# Minibinder design against a Rhodamnia argentea phosphotransfer protein

The starting design was a 63-residue minibinder of three helices, which lay with its first and third helices against the histidine-containing phosphotransfer protein of Rhodamnia argentea. All structures and binding effects described here were computed, and none was measured.

Target sequence: MEKQFSFNLELPEIFDFHLDFLNFKNTENQVQLKYGPFLVNPQIIRQQRGLLQEYVQSLLGEGIINDQFASVQTLKSADEPDAIIKLITSYFVDVEAVLSELTRSIDSSEADFDQLAAQANTIKEKSLCIGAEHMKLACENLIRACEEKQGRKFSQALDWMKLEFAQTQDKLDAVVQMQMEKRILRLGSKGPK

Starting binder sequence: MSILLLLMARLLRRAMRTMSPRDRRRARRRYNAIRNYLEESGDEDEDEVIIYVVDFRRFLRRL

Computed backbone of the complex, before any changes:
Amino acid sequence: MEKQFSFNLELPEIFDFHLDFLNFKNTENQVQLKYGPFLVNPQIIRQQRGLLQEYVQSLLGEGIINDQFASVQTLKSADEPDAIIKLITSYFVDVEAVLSELTRSIDSSEADFDQLAAQANTIKEKSLCIGAEHMKLACENLIRACEEKQGRKFSQALDWMKLEFAQTQDKLDAVVQMQMEKRILRLGSKGPK
Amino acid sequence: MSILLLLMARLLRRAMRTMSPRDRRRARRRYNAIRNYLEESGDEDEDEVIIYVVDFRRFLRRL
Repeated sequence: MEKQFSFNLELPEIFDFHLDFLNFKNTENQVQLKYGPFLVNPQIIRQQRGLLQEYVQSLLGEGIINDQFASVQTLKSADEPDAIIKLITSYFVDVEAVLSELTRSIDSSEADFDQLAAQANTIKEKSLCIGAEHMKLACENLIRACEEKQGRKFSQALDWMKLEFAQTQDKLDAVVQMQMEKRILRLGSKGPK
Repeated sequence: MSILLLLMARLLRRAMRTMSPRDRRRARRRYNAIRNYLEESGDEDEDEVIIYVVDFRRFLRRL
């Protein structure tokens, strides 16, 4: 197909077209990451990188993440090109597991606030490592509620944390998607593996 | 490889919250087909796995 892409297309639409081309090769029971006569334009790769960087900067400005997130992005680029993808995914899985357990603990009449605080501290430590600032603050609030040993304050703090986690998930899901798309576009510009 | 499969499983769970029972079955079937293929292959390149993950997310958005 000789149809040229126009710059009046949105960047996600341009990426979707490239992905369809790659996926077609894969679904014909032939694993081929060749890109034939359709070469990935280096400007598209630069646009994707710029979009990702602009989005991360907006999250920094909102306070969803802090400078630790940018440091983690930089430090994990050389040997594991999808390390940030796995790090964010692992973080979500770990937080979901702990939130589930904390929720079940509210339904129990045997609340152990020292154990609940320890679980909240686990999420706080993981949030610090990845630079999830709003999650860290929510964890601190939950830990304070545990120290006060009041079930109602604990429930309110847990609801707040669930809201912050939902927002953090939505924002970082977009980072994961953009990182995967960047990786796929780079496959189109590389020689044989 | 298990982390990328966990990513797919997480994408499925989040998408199914707003799906009809019919679309949930379609989404789960696609997930299982991809998972079984990747587990049967055993040694797939992570680049190929990432292509399947992105394709799966696009599939879910179209339901």

On binder helix 1, I3 and L7 rested against the target's K86, T89 and M180, while R10, R13 and R14 formed salt bridges with its acidic residues E96, D170 and D173. On binder helix 3, I50, I51, V53 and V54 covered a patch around target M180 and I184. Binder E46 and D47 paired with target K86 and R183, binder R57 hydrogen-bonded to target Q177, and binder R58 reached target D16 and D20.

Each trial mutated the baseline, meaning the best design up to that point, and was compared with it. Mutations always refer to binder positions.

Trial 1. The P21R variant was predicted to bind the target less strongly than the baseline. Binder P21, in helix 2, had no lasting contact with the target, and the variant could not be placed reliably, so contacts do not explain the loss. Proline restricts the backbone and may have helped shape the binder. The mutation was dropped.

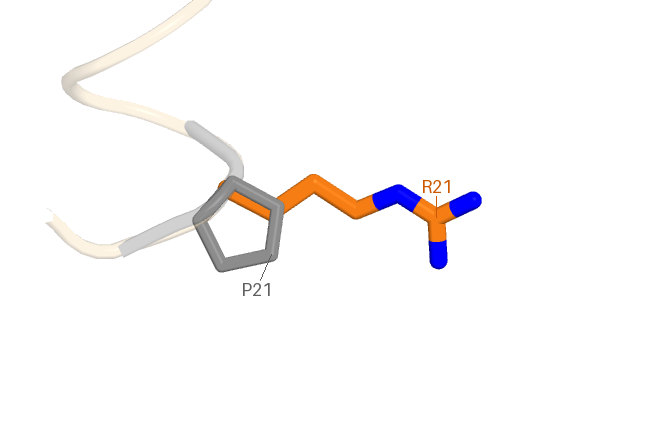
P21R laid onto the earlier design's pose, with the old side chain gray and the new one orange; target residues, blue in these close-ups, are too distant to appear here. Here and below, any dashes link polar atoms that lie close in one sampled model; the text goes by what most predictions agree on, which may be fewer bonds.

Trial 2. For L6Y with E46K, predicted affinity was sharply down. Binder L6 in helix 1 had grazed target T89 and V93, and E46 in helix 3 had formed a salt bridge with target K86 while lying near the like-charged D82. The variant had no dependable binding position. Lysine would face K86 with the same charge, and tyrosine might crowd helix 1, but the two effects could not be separated. Neither mutation was kept.

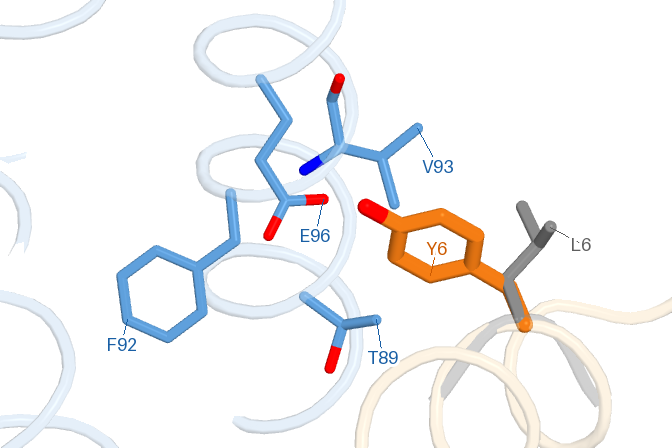
L6Y laid onto the earlier design's pose, beside target T89, F92, V93 and E96.

Trial 3. The predicted affinity conferred by D47E and R61Y trailed the baseline's by a wide margin. Both positions are in helix 3, where D47 had paired with target R183 and leaned on L187, and R61 had no regular partner. The variant's placement was uncertain. Glutamate keeps the charge but reaches further, so the pairing with R183 may depend on length, although R61Y could equally have been responsible. Both were discarded.

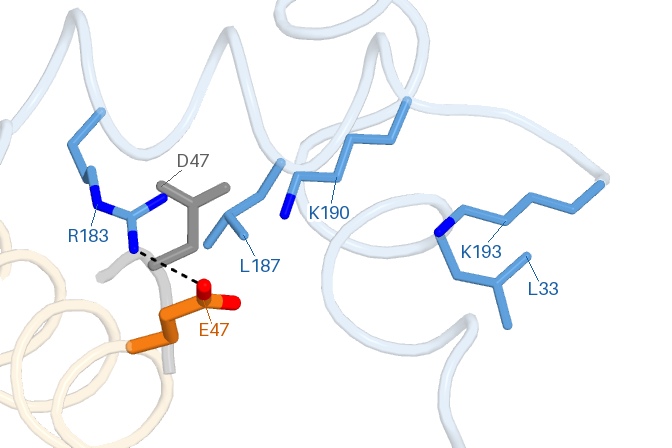
D47E with target L33, R183, L187, K190 and K193.

Trial 4. In the prediction, the variant carrying L7Y and R14I seemed to bind less strongly than the baseline. These helix 1 residues had done different jobs: L7 lay against target T89 and M180, and R14 lay along Q169 and formed salt bridges with D170 and D173. No trustworthy pose emerged for the variant. Isoleucine cannot pair with those acids, and tyrosine may be too large for the leucine's place. The starting design remained the baseline.

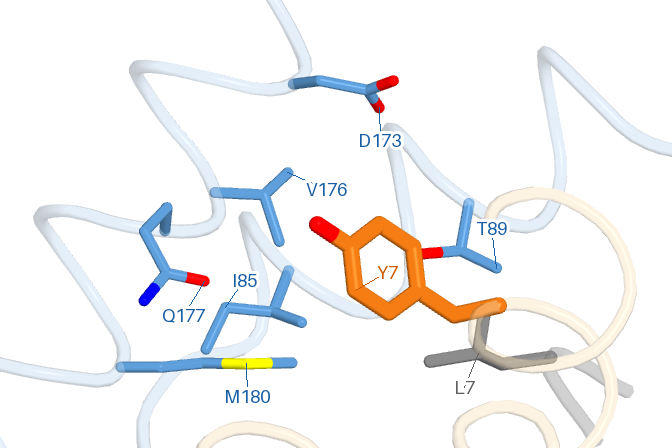
L7Y among target I85, T89, D173, V176, Q177 and M180.

Trial 5. With R30A and V54F, predicted affinity was up. Position 30 in helix 2 stayed out of the interface before and after. In helix 3, V54 had touched target M180 and I184, and F54 retained both while adding Y35 and E181. The pose shifted: binder R14 gained a hydrogen bond to target Q169, binder I51 reached target V31, and binder V53 left M180. The ring plausibly filled space that valine left empty, though this trial alone could not apportion the gain. Both mutations entered the baseline.

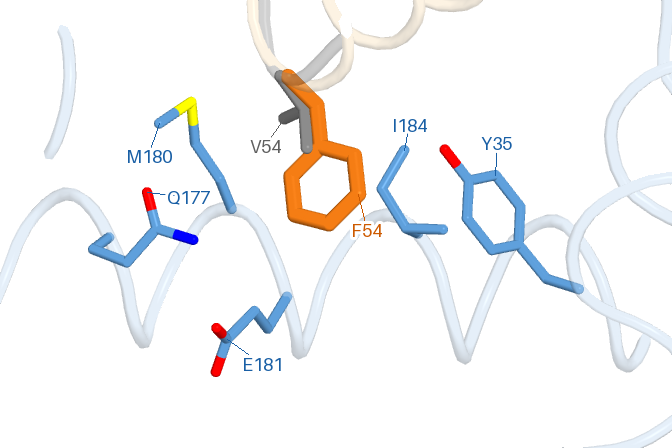
V54F, with the old binder laid onto the new pose, beside target Y35, Q177, M180, E181 and I184.

Trial 6. The affinity computed for E48T with R58K fell short of the baseline's. In helix 3, E48 had brushed target N26, and threonine instead brushed L22 and T27. Binder R58, which by now rested on target L11, lost its hold on the target as lysine. The pose moved, and binder V53 returned to target M180. These small exchanges gave no clear cause for the decline, and neither mutation was retained.

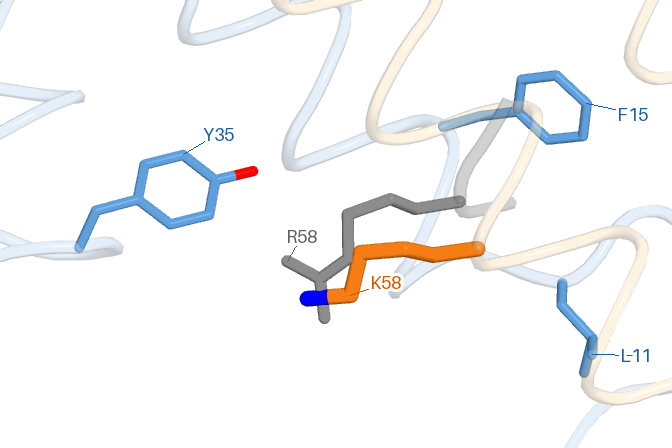
R58K near target L11, F15 and Y35.

Trial 7. The variant with R26L and D47Y was predicted to bind far less strongly than the baseline. Binder R26 in helix 2 had been outside the interface. Binder D47 had held target R183 and touched L187, despite the nearby negative charge of target E28. The variant could not be docked with any certainty. Both replacements of D47 had now accompanied large losses, which suggested that a short acid suits this spot, though each came with a second mutation. The baseline was unchanged.

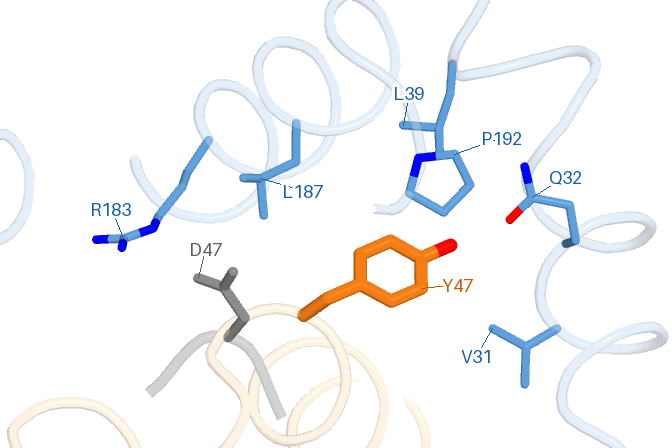
D47Y with target V31, Q32, L39, R183, L187 and P192.

Trial 8. For L7N with R26M, predicted affinity dropped steeply. Binder L7 had sat against target T89 and V176, whereas R26 had no consistent contact, and the variant's pose was unresolved. Asparagine puts a polar amide where leucine offered a nonpolar surface. Together with the tyrosine of trial 4, this hinted that position 7 needs a medium-sized aliphatic residue, although a structural role for R26 was not excluded. Both mutations were dropped.

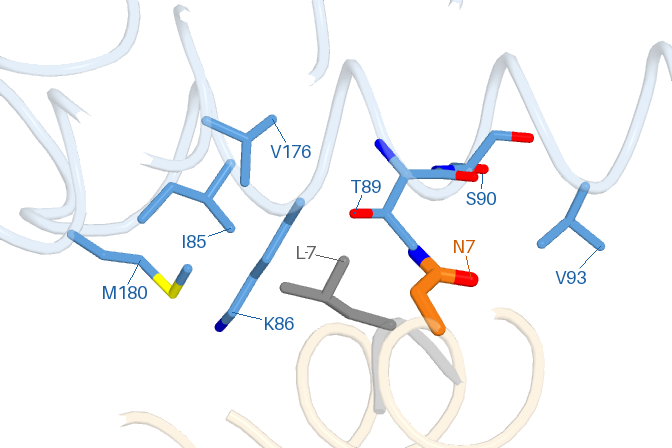
L7N laid onto the earlier design's pose, among target I85, K86, T89, S90, V93, V176 and M180.

Trial 9. The expected affinity of E46M with F56L lay far below the baseline's. Binder E46 had bridged to target K86 while close to the acids E80 and D82, and F56, also in helix 3, had not engaged the target. No reliable complex was obtained. As with lysine in trial 2, methionine would remove both the repulsion and the salt bridge, so the bridge may matter more. F56L might also have disturbed the binder's own fold. Neither was kept.

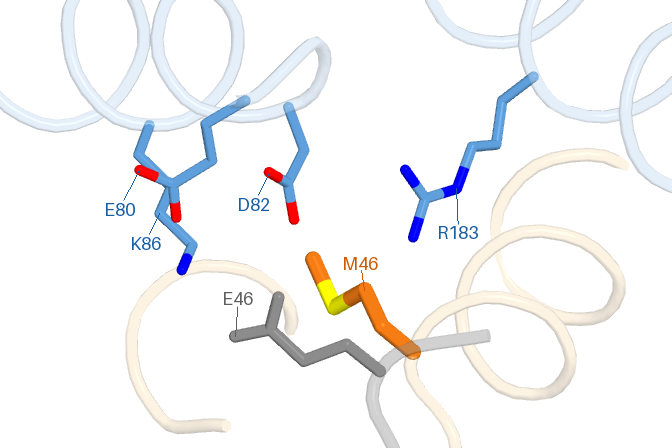
E46M beside target E80, D82, K86 and R183.

Trial 10. The variant with D55A and R58Q appeared, by prediction, to bind more strongly than the baseline. In helix 3, D55 had formed a salt bridge with target K34 and a hydrogen bond with Y35, and alanine made neither. Position 58 traded its contact with target L11 for a light touch on Q177. As the pose shifted, binder L6 settled on target V93 and binder I51 left target V31. The lost contacts do not explain the gain; perhaps shedding two charged side chains let the helix seat better. Both mutations were carried forward.

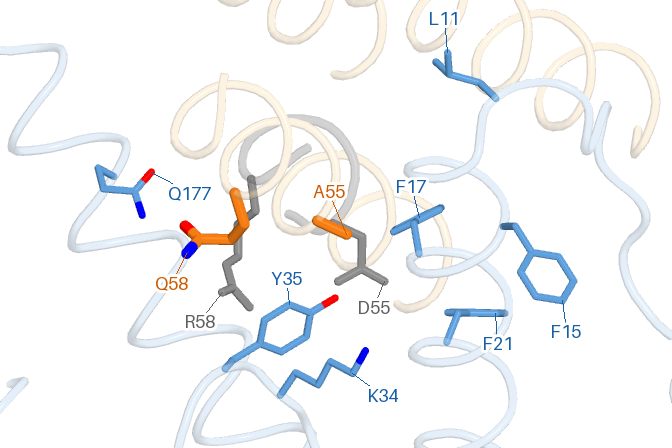
R58Q and D55A with target L11, F15, F17, F21, K34, Y35 and Q177.

Trial 11. With R13K, predicted affinity was essentially flat. The helix 1 arginine had formed a salt bridge with target E96, which the lysine only skimmed, and binder F59 picked up target I14. A full salt bridge at position 13 therefore seemed dispensable, at least with the positive charge preserved. The baseline kept R13.

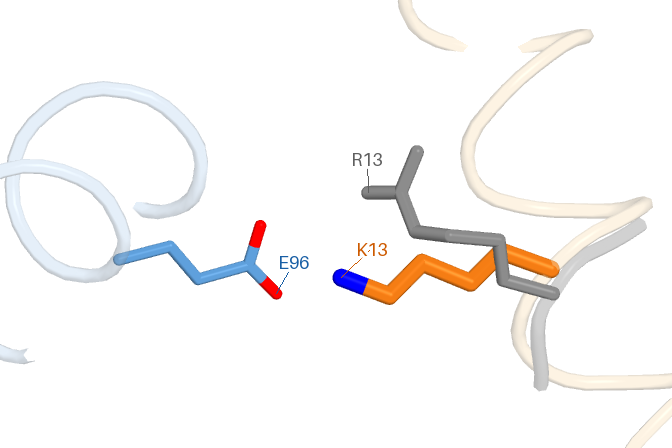
R13K next to target E96.

Trial 12. The predicted affinity conferred by R57S exceeded that of the baseline. Binder R57 in helix 3 had both hydrogen-bonded to target Q177 and lain against it, and serine kept just the hydrogen bond. Elsewhere, binder L6 lost target V93. A short side chain may supply the same bond with less crowding and less flexibility to give up on binding. R57S joined the baseline.

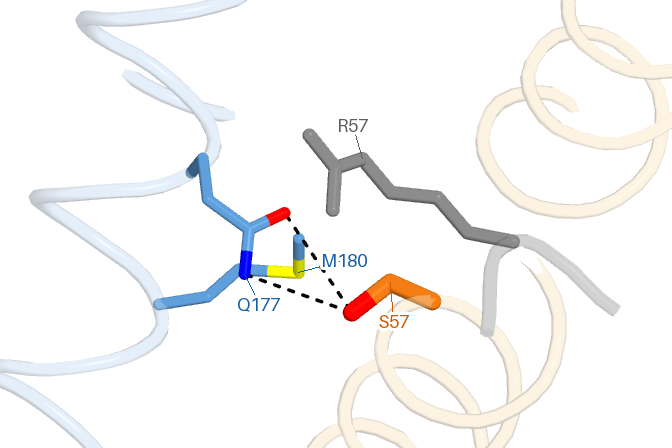
R57S beside target Q177 and M180.

Trial 13. The variant with L11R and Y52H was modelled as binding much less strongly than the baseline. Position 52 in helix 3 had no persistent target contact with either side chain. Binder L11 in helix 1 had none either, but arginine formed a salt bridge and a backbone hydrogen bond with target D173, plus a hydrogen bond with Q177. Binder I3 and F54 also gained contacts. Against this, binder R10 lost its bridge to target D173, L4 lost target K86 and I51 lost target I184. The new bonds may have come at the expense of better ones, and both mutations were discarded.

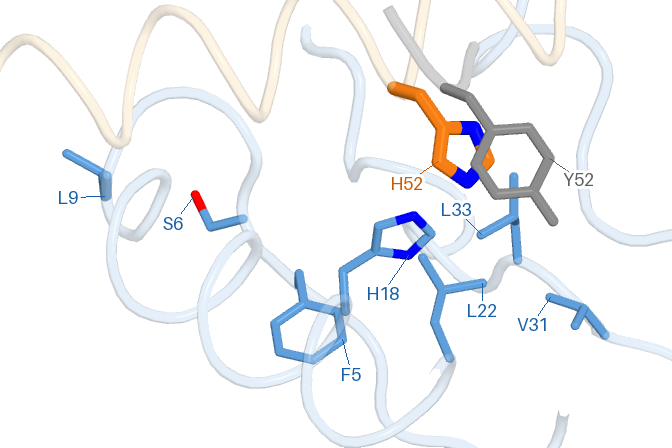
Y52H with target F5, S6, L9, H18, L22, V31 and L33.

Trial 14. For I34Y with F59R, predicted affinity was heavily reduced. Neither binder I34 in helix 2 nor F59 in helix 3 had been a regular part of the interface. In a shifted pose, Y34 grazed target F24, and R59 lay against target D16, F17 and F21. The added contacts do not account for the loss. The original nonpolar residues may have supported the binder's fold, and both were left in place.

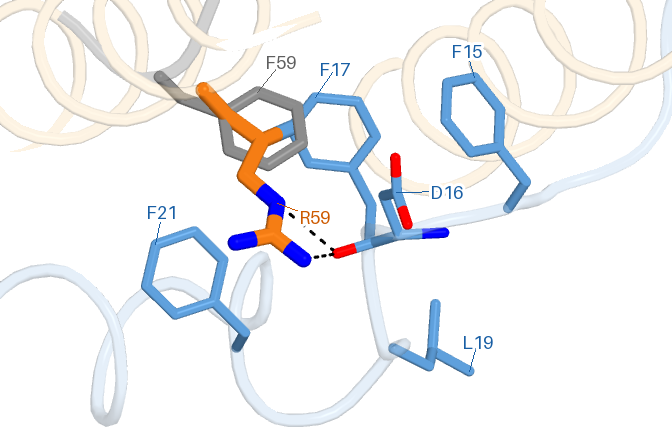
F59R near target F15, D16, F17, L19 and F21.

Trial 15. The affinity computed for R29Q with A55F roughly equalled the baseline's. Position 29 in helix 2 remained clear of the target. At position 55, phenylalanine reached target F7 and F15, where alanine had touched nothing. Both lie in the target's N-terminal stretch, whose contacts with the binder varied from pose to pose, so it may be a poor foothold. Neither mutation was adopted.

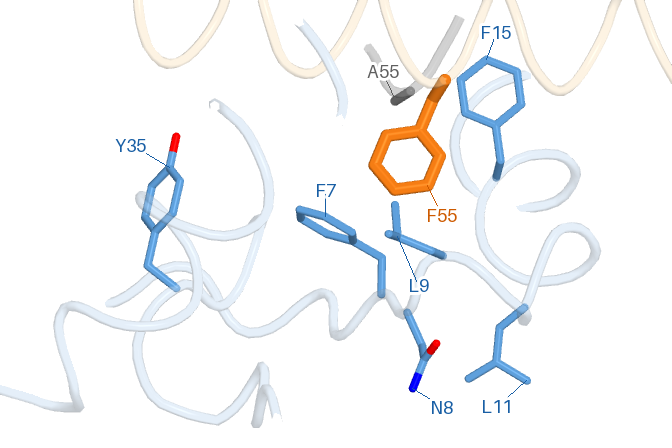
A55F beside target F7, N8, L9, L11, F15 and Y35.

Trial 16. The variant with L11R alone was predicted to bind far less strongly than the baseline. As in trial 13, the arginine bonded to target D173 and Q177, which leucine had not contacted. Binder R10 again lost D173, binder I51 again lost target I184, and binder S57 lost its hydrogen bond to Q177. New contacts from binder I3, I50 and V53 did not make up for this. L11R was thus enough to cause a large loss, probably by competing for partners that were already occupied, and it was dropped.

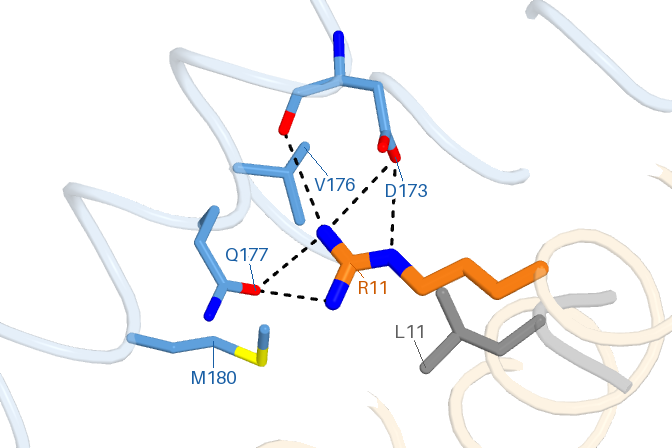
L11R with target D173, V176, Q177 and M180.

Trial 17. With the reversion F54V, predicted affinity was far down. Valine still touched target M180 and I184 but gave up Y35 and E181, and binder I50 lost M180. Binder I3, L6 and D43 gained contacts without offsetting the loss. This isolated position 54 and supported the view that the ring, by spanning more of the patch, drove the gain in trial 5. F54 stayed.

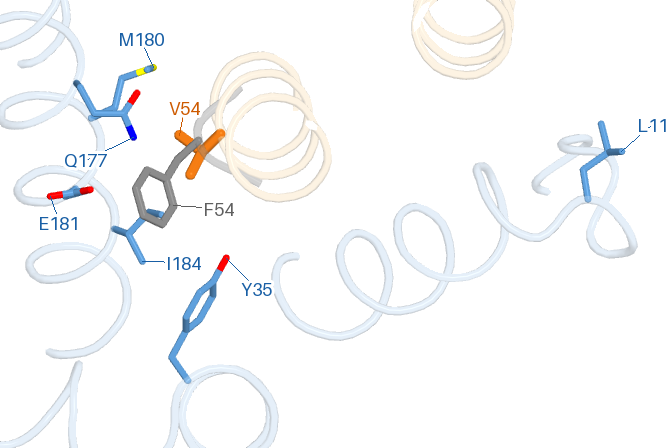
F54V among target L11, Y35, Q177, M180, E181 and I184.

Trial 18. The predicted affinity conferred by Y52H alone about matched the baseline's. Tyrosine had made no sustained target contact, and histidine only brushed target F21. The position seemed to tolerate either ring, which pointed again to L11R as the cause of the loss in trial 13. The baseline kept Y52.

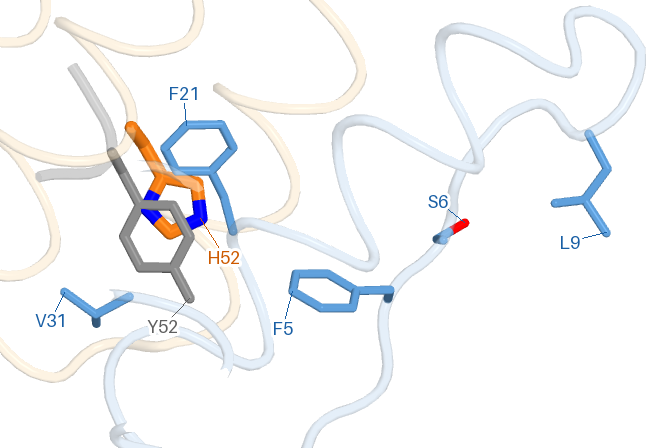
Y52H near target F5, S6, L9, F21 and V31.

The best design overall came from trial 12 and carried R30A, V54F, D55A, R57S and R58Q. It was predicted to bind far more strongly than the starting design, with a confidently modelled interface. Beyond the main contacts, binder Y37 rested on target K3 and Q4, and binder R61 paired with target E181.

Final binder sequence: MSILLLLMARLLRRAMRTMSPRDRRRARRAYNAIRNYLEESGDEDEDEVIIYVFAFSQFLRRL

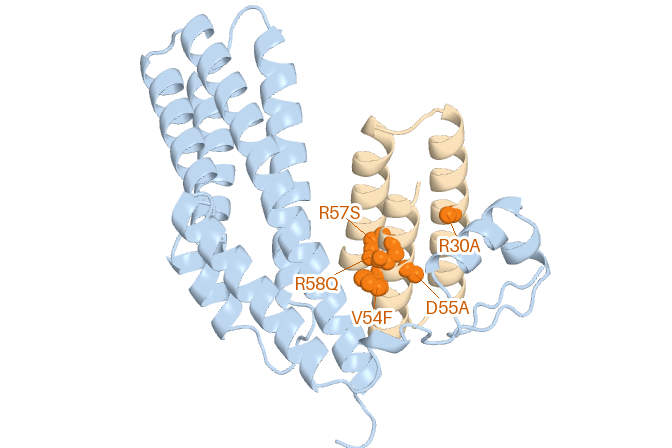
The whole final complex, with the target pale blue, the binder pale orange and the side chains that differ from the start shown as orange spheres.

For this target, the predictions favored a nonpolar center with matched charges around it. The clearest preference was for phenylalanine over valine at binder position 54, spanning target Y35, M180, E181 and I184, with I50 and I51 beside it. A small hydrogen-bonding residue at binder position 57 suited target Q177, and small or neutral residues at 55 and 58 did well as a pair. On helix 1, the favored design kept aliphatic residues at 3, 4 and 7 against target K86, T89 and V176, and arginines at 10 and 14 facing target D170 and D173. It also kept E46 and D47 opposite target K86 and R183. The evidence for positions 7, 14, 46 and 47 came only from paired mutations, while position 13 accepted lysine and 52 accepted histidine.

The predictions argued against an extra arginine at binder position 11, where it appeared to compete for target D173 and Q177. They also suggested caution in changing P21 or nonpolar residues that may support the fold, and showed no benefit from reaching for the target's N-terminal stretch. Added contacts were not enough by themselves to raise predicted affinity.